# Fitting a minibinder to a GGDEF domain

How can a small protein cover a surface that mixes oily side chains, charges and exposed backbone? Burying the oily parts is favorable, but polar groups that lose their water need new partners. The target posing this problem is a GGDEF domain-containing protein from Pectobacterium aroidearum.

Target sequence: MAIIDIDLFKNINDQYGHLAGDAVLKELAVLMRMSLRQEDLVARLGGEEFIILLKDISYQTAMMTIERIRKAIEQHTLEYDRQTLHFTISAGIAAYRSDLASVEDWIQLADANLYAAKRQGRNCVK

Starting minibinder, 78 residues: MKKKKRARRIFRVLLAIAISLIFDFAKNGGSFTSSSSARREFQKLQDFLLFYDDDDDDEEEIEEFAELVAEFARAILQ

Here is the predicted structure of the unmutated complex.
């Protein structure tokens, strides 16, 4: 499981307006969907946060997959209203563990790693 | 705001249920390539979740999500 957050999303809204922020959200959703298998879940948690569920893969393969998405977004240029937008993401990954009491606990583990990614300078996967 | 907070809590519960169903389906050897009904219902669920806007958290959106989860659960139990 990976939790993804758009870096400095408030700044995008403040500088380019709320509609530009909505365009970034939609573009991110499309890019993630195109980069993942049909069996993988991509869902918006709310605000600028997304969750990805990667089935039947190792932690290392999950890290490589999310890092590939992060790099693609870093390289991506969004055109909106004749403006060029650039944005990055941070992500936290948590492997499934049989001792997890709930899906909510699994989400909390991934969220803790997302928080660490933000503290370490953003635009990274932990 | 009381209605939005309740809807958001229910959304998170339904999402947790959906994740659990997907995980259990895979653990039991299920595949979206071998079950067209499960694939169809998963795709509907995926489309709803990918473009869900939390500014639209209301009873109608939550009821739609609950129906999608129920339809998906029925499809994977066949």
């Amino acid at each position: 499981m990976a939790i993804i957050d758009i870096d400095l999303f408030k700044n995008i809204n403040d500088q380019y307006g709320h509609l530009a922020g909505d365009a970034v959200l939609k573009e991110l959703a499309v890019l993630m969907r195109m980069s993942l298998r049909q069996e993988d879940l991509v869902a918006r948690l709310g605000g600028e946060e997304f969750i990805i569920l990667l089935k039947d893969i190792s932690y290392q393969t999950a890290m490589m997959t999310i890092e590939r998405i992060r790099k693609a977004i870093e390289q991506h240029t969004l055109e909106y209203d004749r403006q060029t937008l650039h944005f990055t993401i941070s992500a936290g990954i948590a492997a499934y563990r049989s001792d997890l009491a709930s899906v909510e606990d699994w989400i909390q583990l991934a969220d803790a790693n997302l928080y660490a990614a933000k503290r370490q300078g953003r635009n990274c996967v932990k | 705001m009381k209605k939005k907070k309740r809807a958001r809590r229910i959304f998170r519960v339904l999402l947790a249920i959906a994740i659990s169903l997907i995980f259990d389906f895979a653990k039991n050897g299920g595949s979206f390539t071998s079950s067209s009904s499960a694939r169809r219902e998963f795709q509907k669920l995926q489309d709803f979740l990918l473009f869900y806007d939390d500014d639209d958290d209301d009873e109608e959106e939550i009821e739609e999500f609950a129906e999608l989860v129920a339809e998906f659960a029925r499809a994977i139990l066949q």

All structures and binding effects here are computed, not measured. Each step mutates the reference, meaning the best design so far.

## 1. What does Leu15→Gly/Asp53→Gln do?

The pair is predicted to weaken binding greatly. In the reference, binder Leu15 rests against target Leu45, and Asp53 forms a salt bridge with target Arg44. The variant cannot be placed reliably. Losing either the hydrophobic side chain or the charge could be responsible.

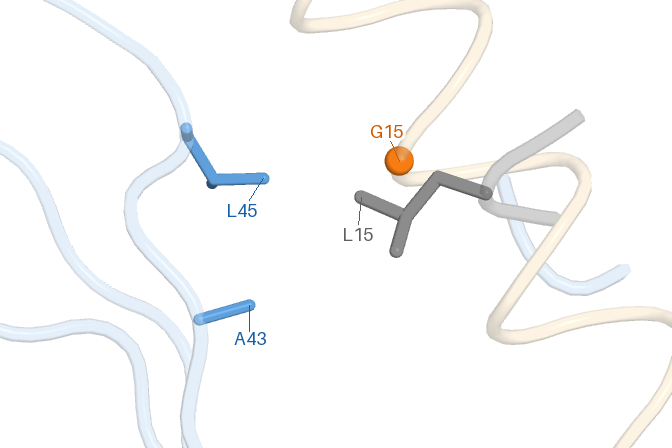
Leu15→Gly near target Ala43 and Leu45, with the old side chain gray, the new one orange and target residues blue. The close-ups each come from a single predicted structure, whose polar contacts are dashed; the description keeps to bonds found in a majority of the models.

## 2. How does Ile22→Val/Gln46→Ile fare?

It is expected to hurt badly. Binder Ile22 touches target Leu41 and Leu53, while Gln46 lies against target Leu41 and Val42 and hydrogen-bonds to the latter's backbone. No dependable pose remains. Valine's shorter reach and isoleucine's nonpolar side chain are both plausible causes.

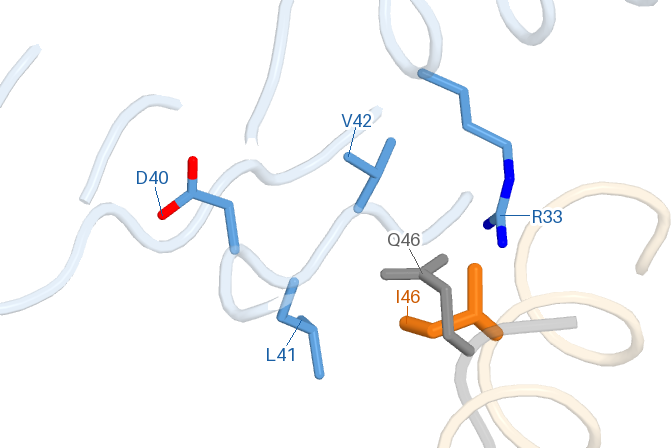
Gln46→Ile near target Arg33, Leu41 and Val42.

## 3. What about Ile22→Trp/Gln46→Tyr?

This variant is less likely to bind, by the model, and its placement is uncertain. The rings may fit poorly around target Leu41, which both original residues touch, but their effects cannot be separated.

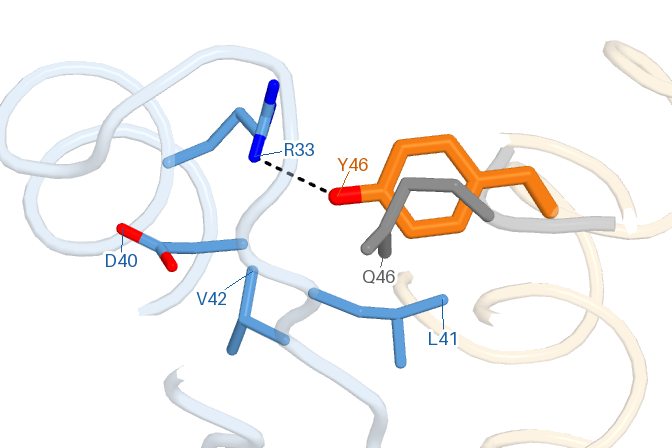
Gln46→Tyr near target Arg33, Leu41 and Val42.

## 4. What follows from Arg39→Glu/Leu50→Met?

The result is expected to be a weaker binder. Binder Arg39 only grazes target Gln38, whereas Leu50 nestles against target Ala29, Arg33 and Val42. The variant has no trustworthy pose. Flexible methionine may fill that patch less well, though the charge reversal could also matter.

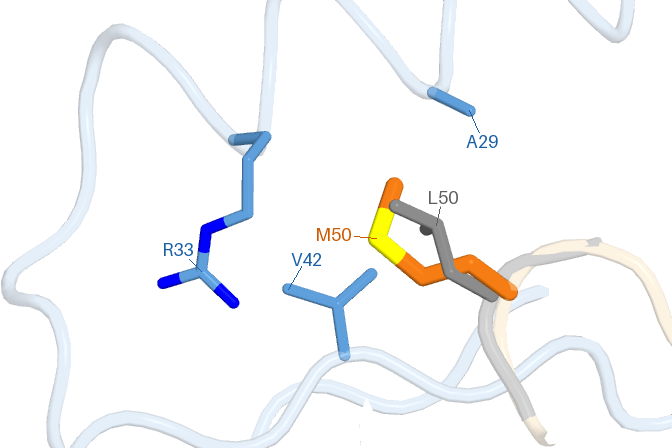
Leu50→Met near target Ala29, Arg33 and Val42.

## 5. What is the effect of Gln46→Ser/Tyr52→Ala?

These mutations are predicted to weaken binding, and the model cannot settle on a complex. Serine may be too short to reach the target's Val42 backbone as glutamine does. Binder Tyr52 only brushes target Arg44, but its removal may contribute.

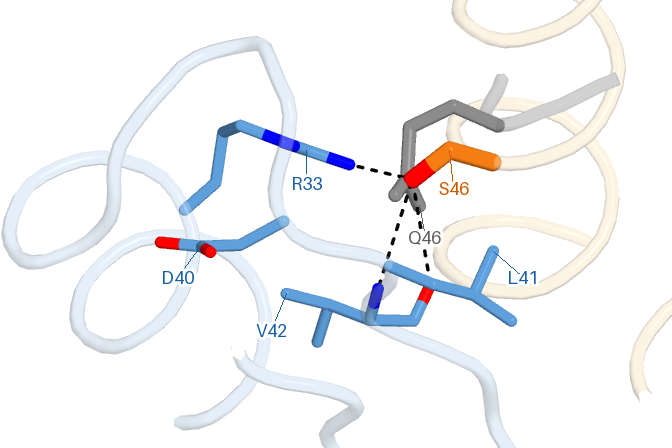
Gln46→Ser near target Arg33, Leu41 and Val42.

## 6. How does Phe23→Val compare?

It is predicted to strengthen binding and joins the reference. Phenylalanine touches target Tyr96, while valine touches both Tyr96 and Trp106. Binder Ile19 also reaches target Trp106, Lys27 hydrogen-bonds to target Tyr96, and Leu50 meets target Phe50.

The smaller side chain may let the first helix sit closer to these rings. That apparently outweighs losing the contacts of binder Arg8 with target Leu45 and of Ile19 with target Leu53.

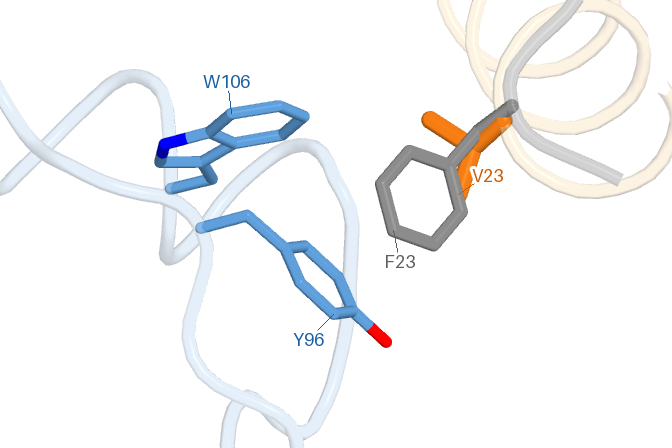
Phe23→Val near target Tyr96 and Trp106.

## 7. What comes of Ser20→Gln/Phe32→Tyr?

The pair is expected to help, and both are carried forward. Binder Gln20 leans on target Val103, which serine hardly reaches, and Ile19 regains target Leu53. In the binder's loop, Tyr32 lies against target Glu39 as phenylalanine does. Glutamine's length is a plausible explanation, though neither mutation is tested alone.

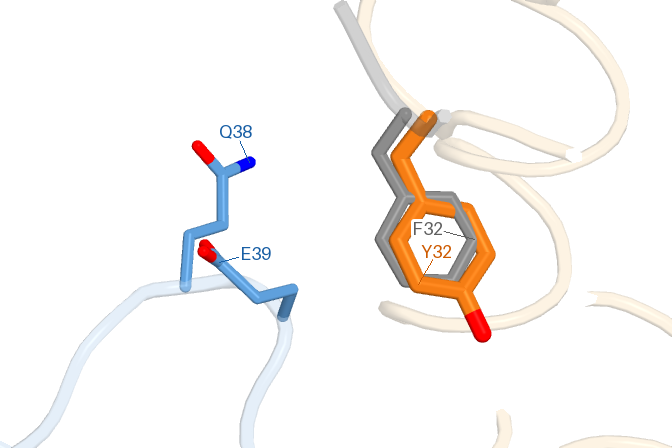
Phe32→Tyr near target Gln38 and Glu39.

## 8. What does Leu15→Ile change?

The variant is less likely to bind, by the model. Binder Leu15 now only skims target Leu45 and Ile51, and isoleucine makes fuller contact with Leu45. Binder Tyr32 and Thr33 add contacts with target Glu39, as does Phe51 with target Val30. These gains do not explain the result; isoleucine's branching near the backbone may suit the helix less well.

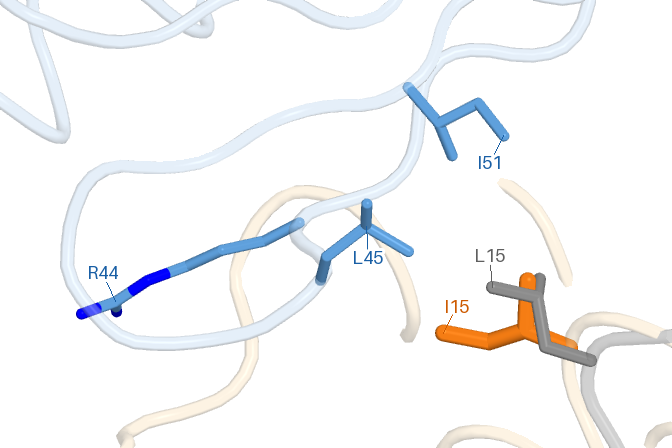
Leu15→Ile near target Arg44, Leu45 and Ile51.

## 9. What happens with Gln20→Trp?

It is predicted to weaken binding sharply, leaving no credible pose. The space beside target Val103 accepts serine or flexible glutamine, but may be too tight for a rigid double ring.

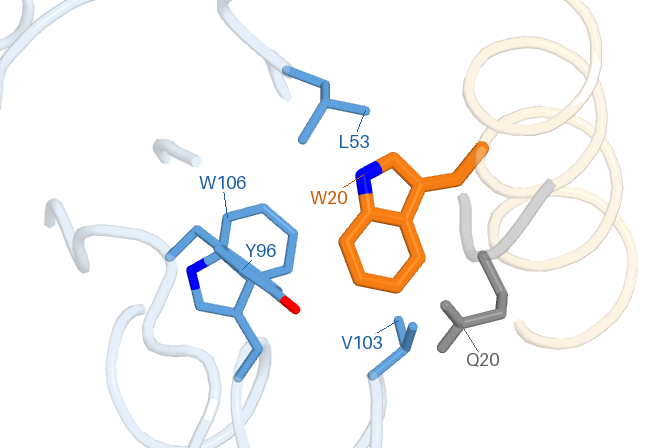
Gln20→Trp laid onto the earlier design's pose, near target Leu53, Tyr96, Val103 and Trp106.

## 10. Where does Phe42→Arg lead?

It is expected to give a much weaker binder. Binder Phe42, in the second helix, covers target Glu39 and Leu41. Arginine could in principle pair with the glutamate, yet no reliable complex emerges, suggesting that nonpolar cover matters more here.

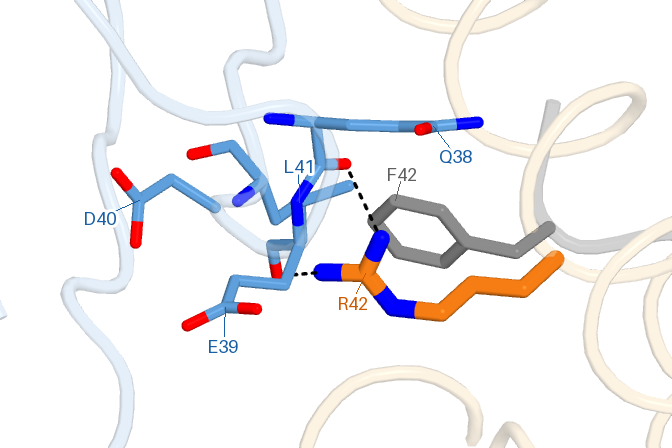
Phe42→Arg near target Gln38, Glu39, Asp40 and Leu41.

## 11. How does Ala26→Phe/Leu49→Phe turn out?

The pair is expected to hurt. Binder Phe26 presses on target Lys55, which alanine only grazes. Phe49 keeps leucine's contact with target Ala43 and its backbone hydrogen bond to Arg44, and adds Leu41.

Target Arg33 trades a salt bridge with binder Asp47 for a hydrogen bond with Gln46, and binder Gly30 loses its bond to target Lys55. Binder Asp55 also approaches target Asp22, so repulsion may offset the added packing.

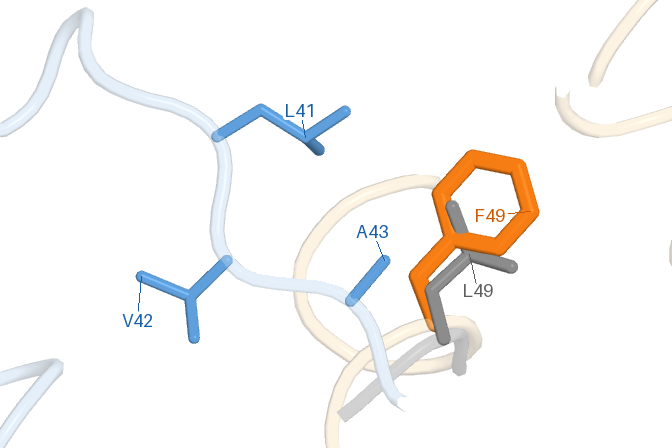
Leu49→Phe near target Leu41, Val42 and Ala43.

## 12. What results from Arg12→Phe/Tyr52→Trp?

Together they are predicted to weaken binding. Binder Phe12 loses arginine's faint touch on target Leu45 and Ile107. Trp52 keeps tyrosine's hold on target Arg44, adding a backbone hydrogen bond and contact with Gly46.

The binder shifts, and its Arg6 pairs with target Glu49 and Asp111. However, Ala16 and Ile19 leave target Val103, and Ile19 leaves target Leu53. The salt bridges seem a poor exchange for that hydrophobic contact.

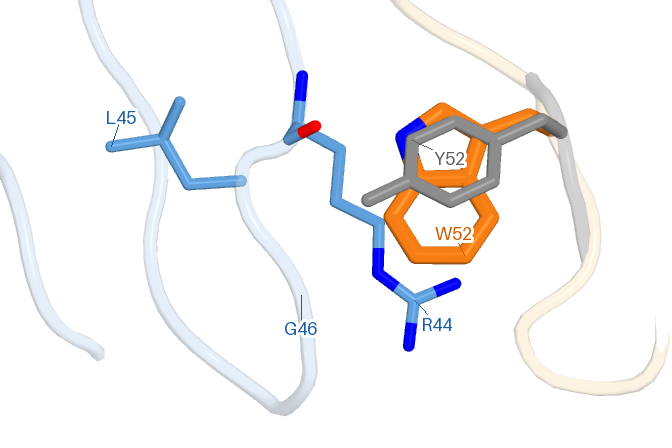
Tyr52→Trp near target Arg44, Leu45 and Gly46.

## 13. What does Lys27→Trp bring?

By the model, it is far less likely to bind. Binder Lys27 lies along target Tyr96 and hydrogen-bonds to it, whereas tryptophan merely grazes target Gln38. Binder Ile19, Gln20 and Ile22 lose target Trp106, Val103 and Leu53, respectively. Gln46 finds new hydrogen bonds to the target backbone, but the first helix appears dislodged.

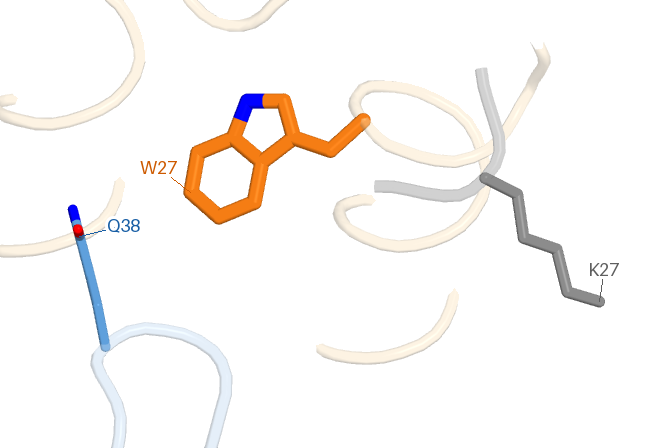
Lys27→Trp near target Gln38, with the old binder laid onto the new pose.

## 14. What is the outcome of Glu61→Lys?

It is expected to help and enters the reference. Neither residue, in the binder's third helix, makes lasting target contact. Elsewhere, binder Arg8 and Arg12 engage target Leu45, and Gln46 hydrogen-bonds to target Arg33, while the Gly30 and Asp47 interactions lapse. The effect is presumably indirect, perhaps easing repulsion within the binder's very acidic stretch.

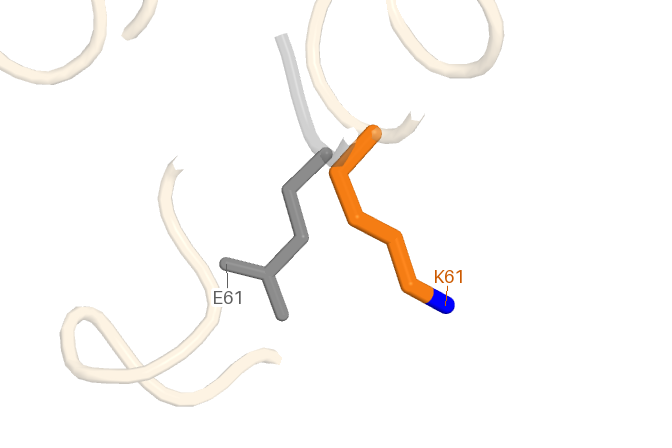
Glu61→Lys, with no target residue close enough to be drawn.

## 15. How does Arg12→Tyr/Ala16→Phe perform?

The variant is expected to be a far weaker binder. Binder Tyr12 keeps arginine's contact with target Leu45 and adds a hydrogen bond to its backbone. Phe16 extends alanine's contact with target Val103 to Glu104 and Ile107. Yet binder Ile19 loses target Met1 and Leu53, and Gln46 loses target Arg33. The rings may prop the helix away from the surface.

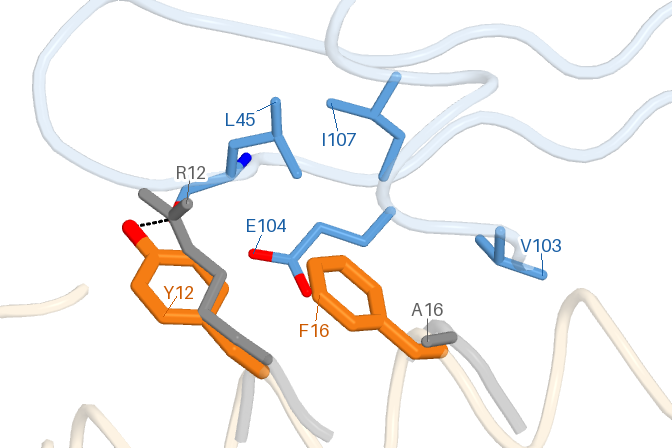
Arg12→Tyr/Ala16→Phe near target Leu45, Val103, Glu104 and Ile107.

## 16. What does Ala26→Arg/Ala73→Arg do?

The pair is predicted to strengthen binding and is kept. Where alanine scarcely reaches target Lys55 and Asp56, binder Arg26 lies against Lys55 and hydrogen-bonds to the backbones of target Glu39 and Leu54. Arginine's long chain and donor-rich tip suit exposed carbonyls. Position 73 has no stable target contact before or after, though an indirect contribution remains possible.

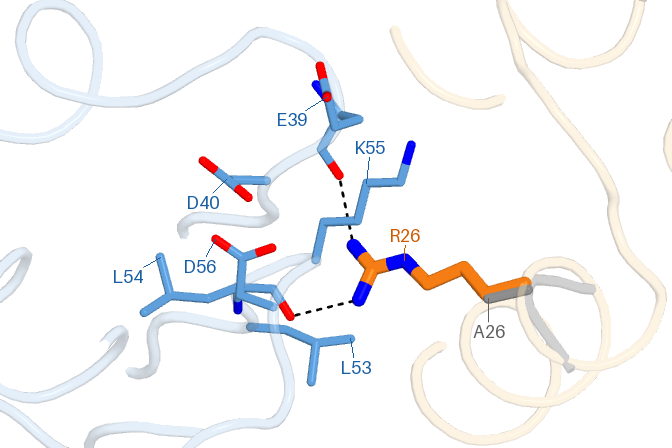
Ala26→Arg near target Glu39, Leu54, Lys55 and Asp56.

## What does this target want from a binder?

The best design carries Ser20→Gln/Phe23→Val/Ala26→Arg/Phe32→Tyr/Glu61→Lys/Ala73→Arg and is expected to be a much stronger binder than the start.

Final sequence: MKKKKRARRIFRVLLAIAIQLIVDFRKNGGSYTSSSSARREFQKLQDFLLFYDDDDDDEEKIEEFAELVAEFRRAILQ

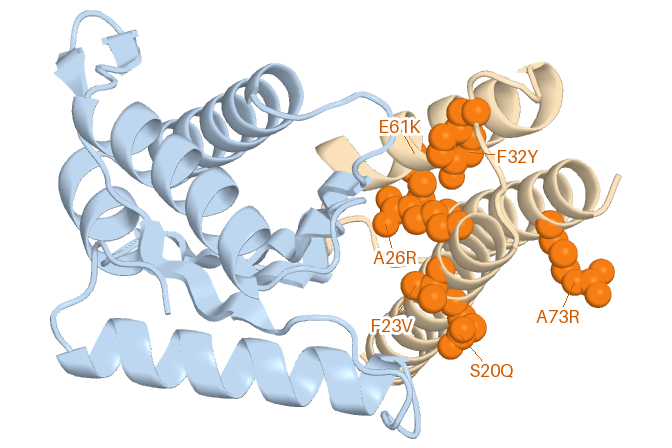
The final complex, with the target pale blue, the binder pale orange and side chains that differ from the start as orange spheres.

The predictions favor compact nonpolar side chains at binder positions 16, 19, 22 and 23, facing target Leu41, Leu53, Tyr96, Val103 and Trp106, with flexible Gln20 alongside. In the second helix, Phe42, Leu49, Leu50 and Phe51 extend the hydrophobic cover.

They also favor long hydrogen-bond donors: binder Arg8, Arg26 and Gln46 for the target backbone, and Lys27 for target Tyr96. Acidic binder residues at 53 and 54 complement target Arg44.

The models disfavor tryptophan at binder position 20 or 27, arginine at 42 and isoleucine at 15. Paired mutations suggest, less firmly, keeping Gln46 and avoiding rings at 12 and 16. Extra contacts appear to be a poor bargain when they pull Ile19 off the target's hydrophobic patch.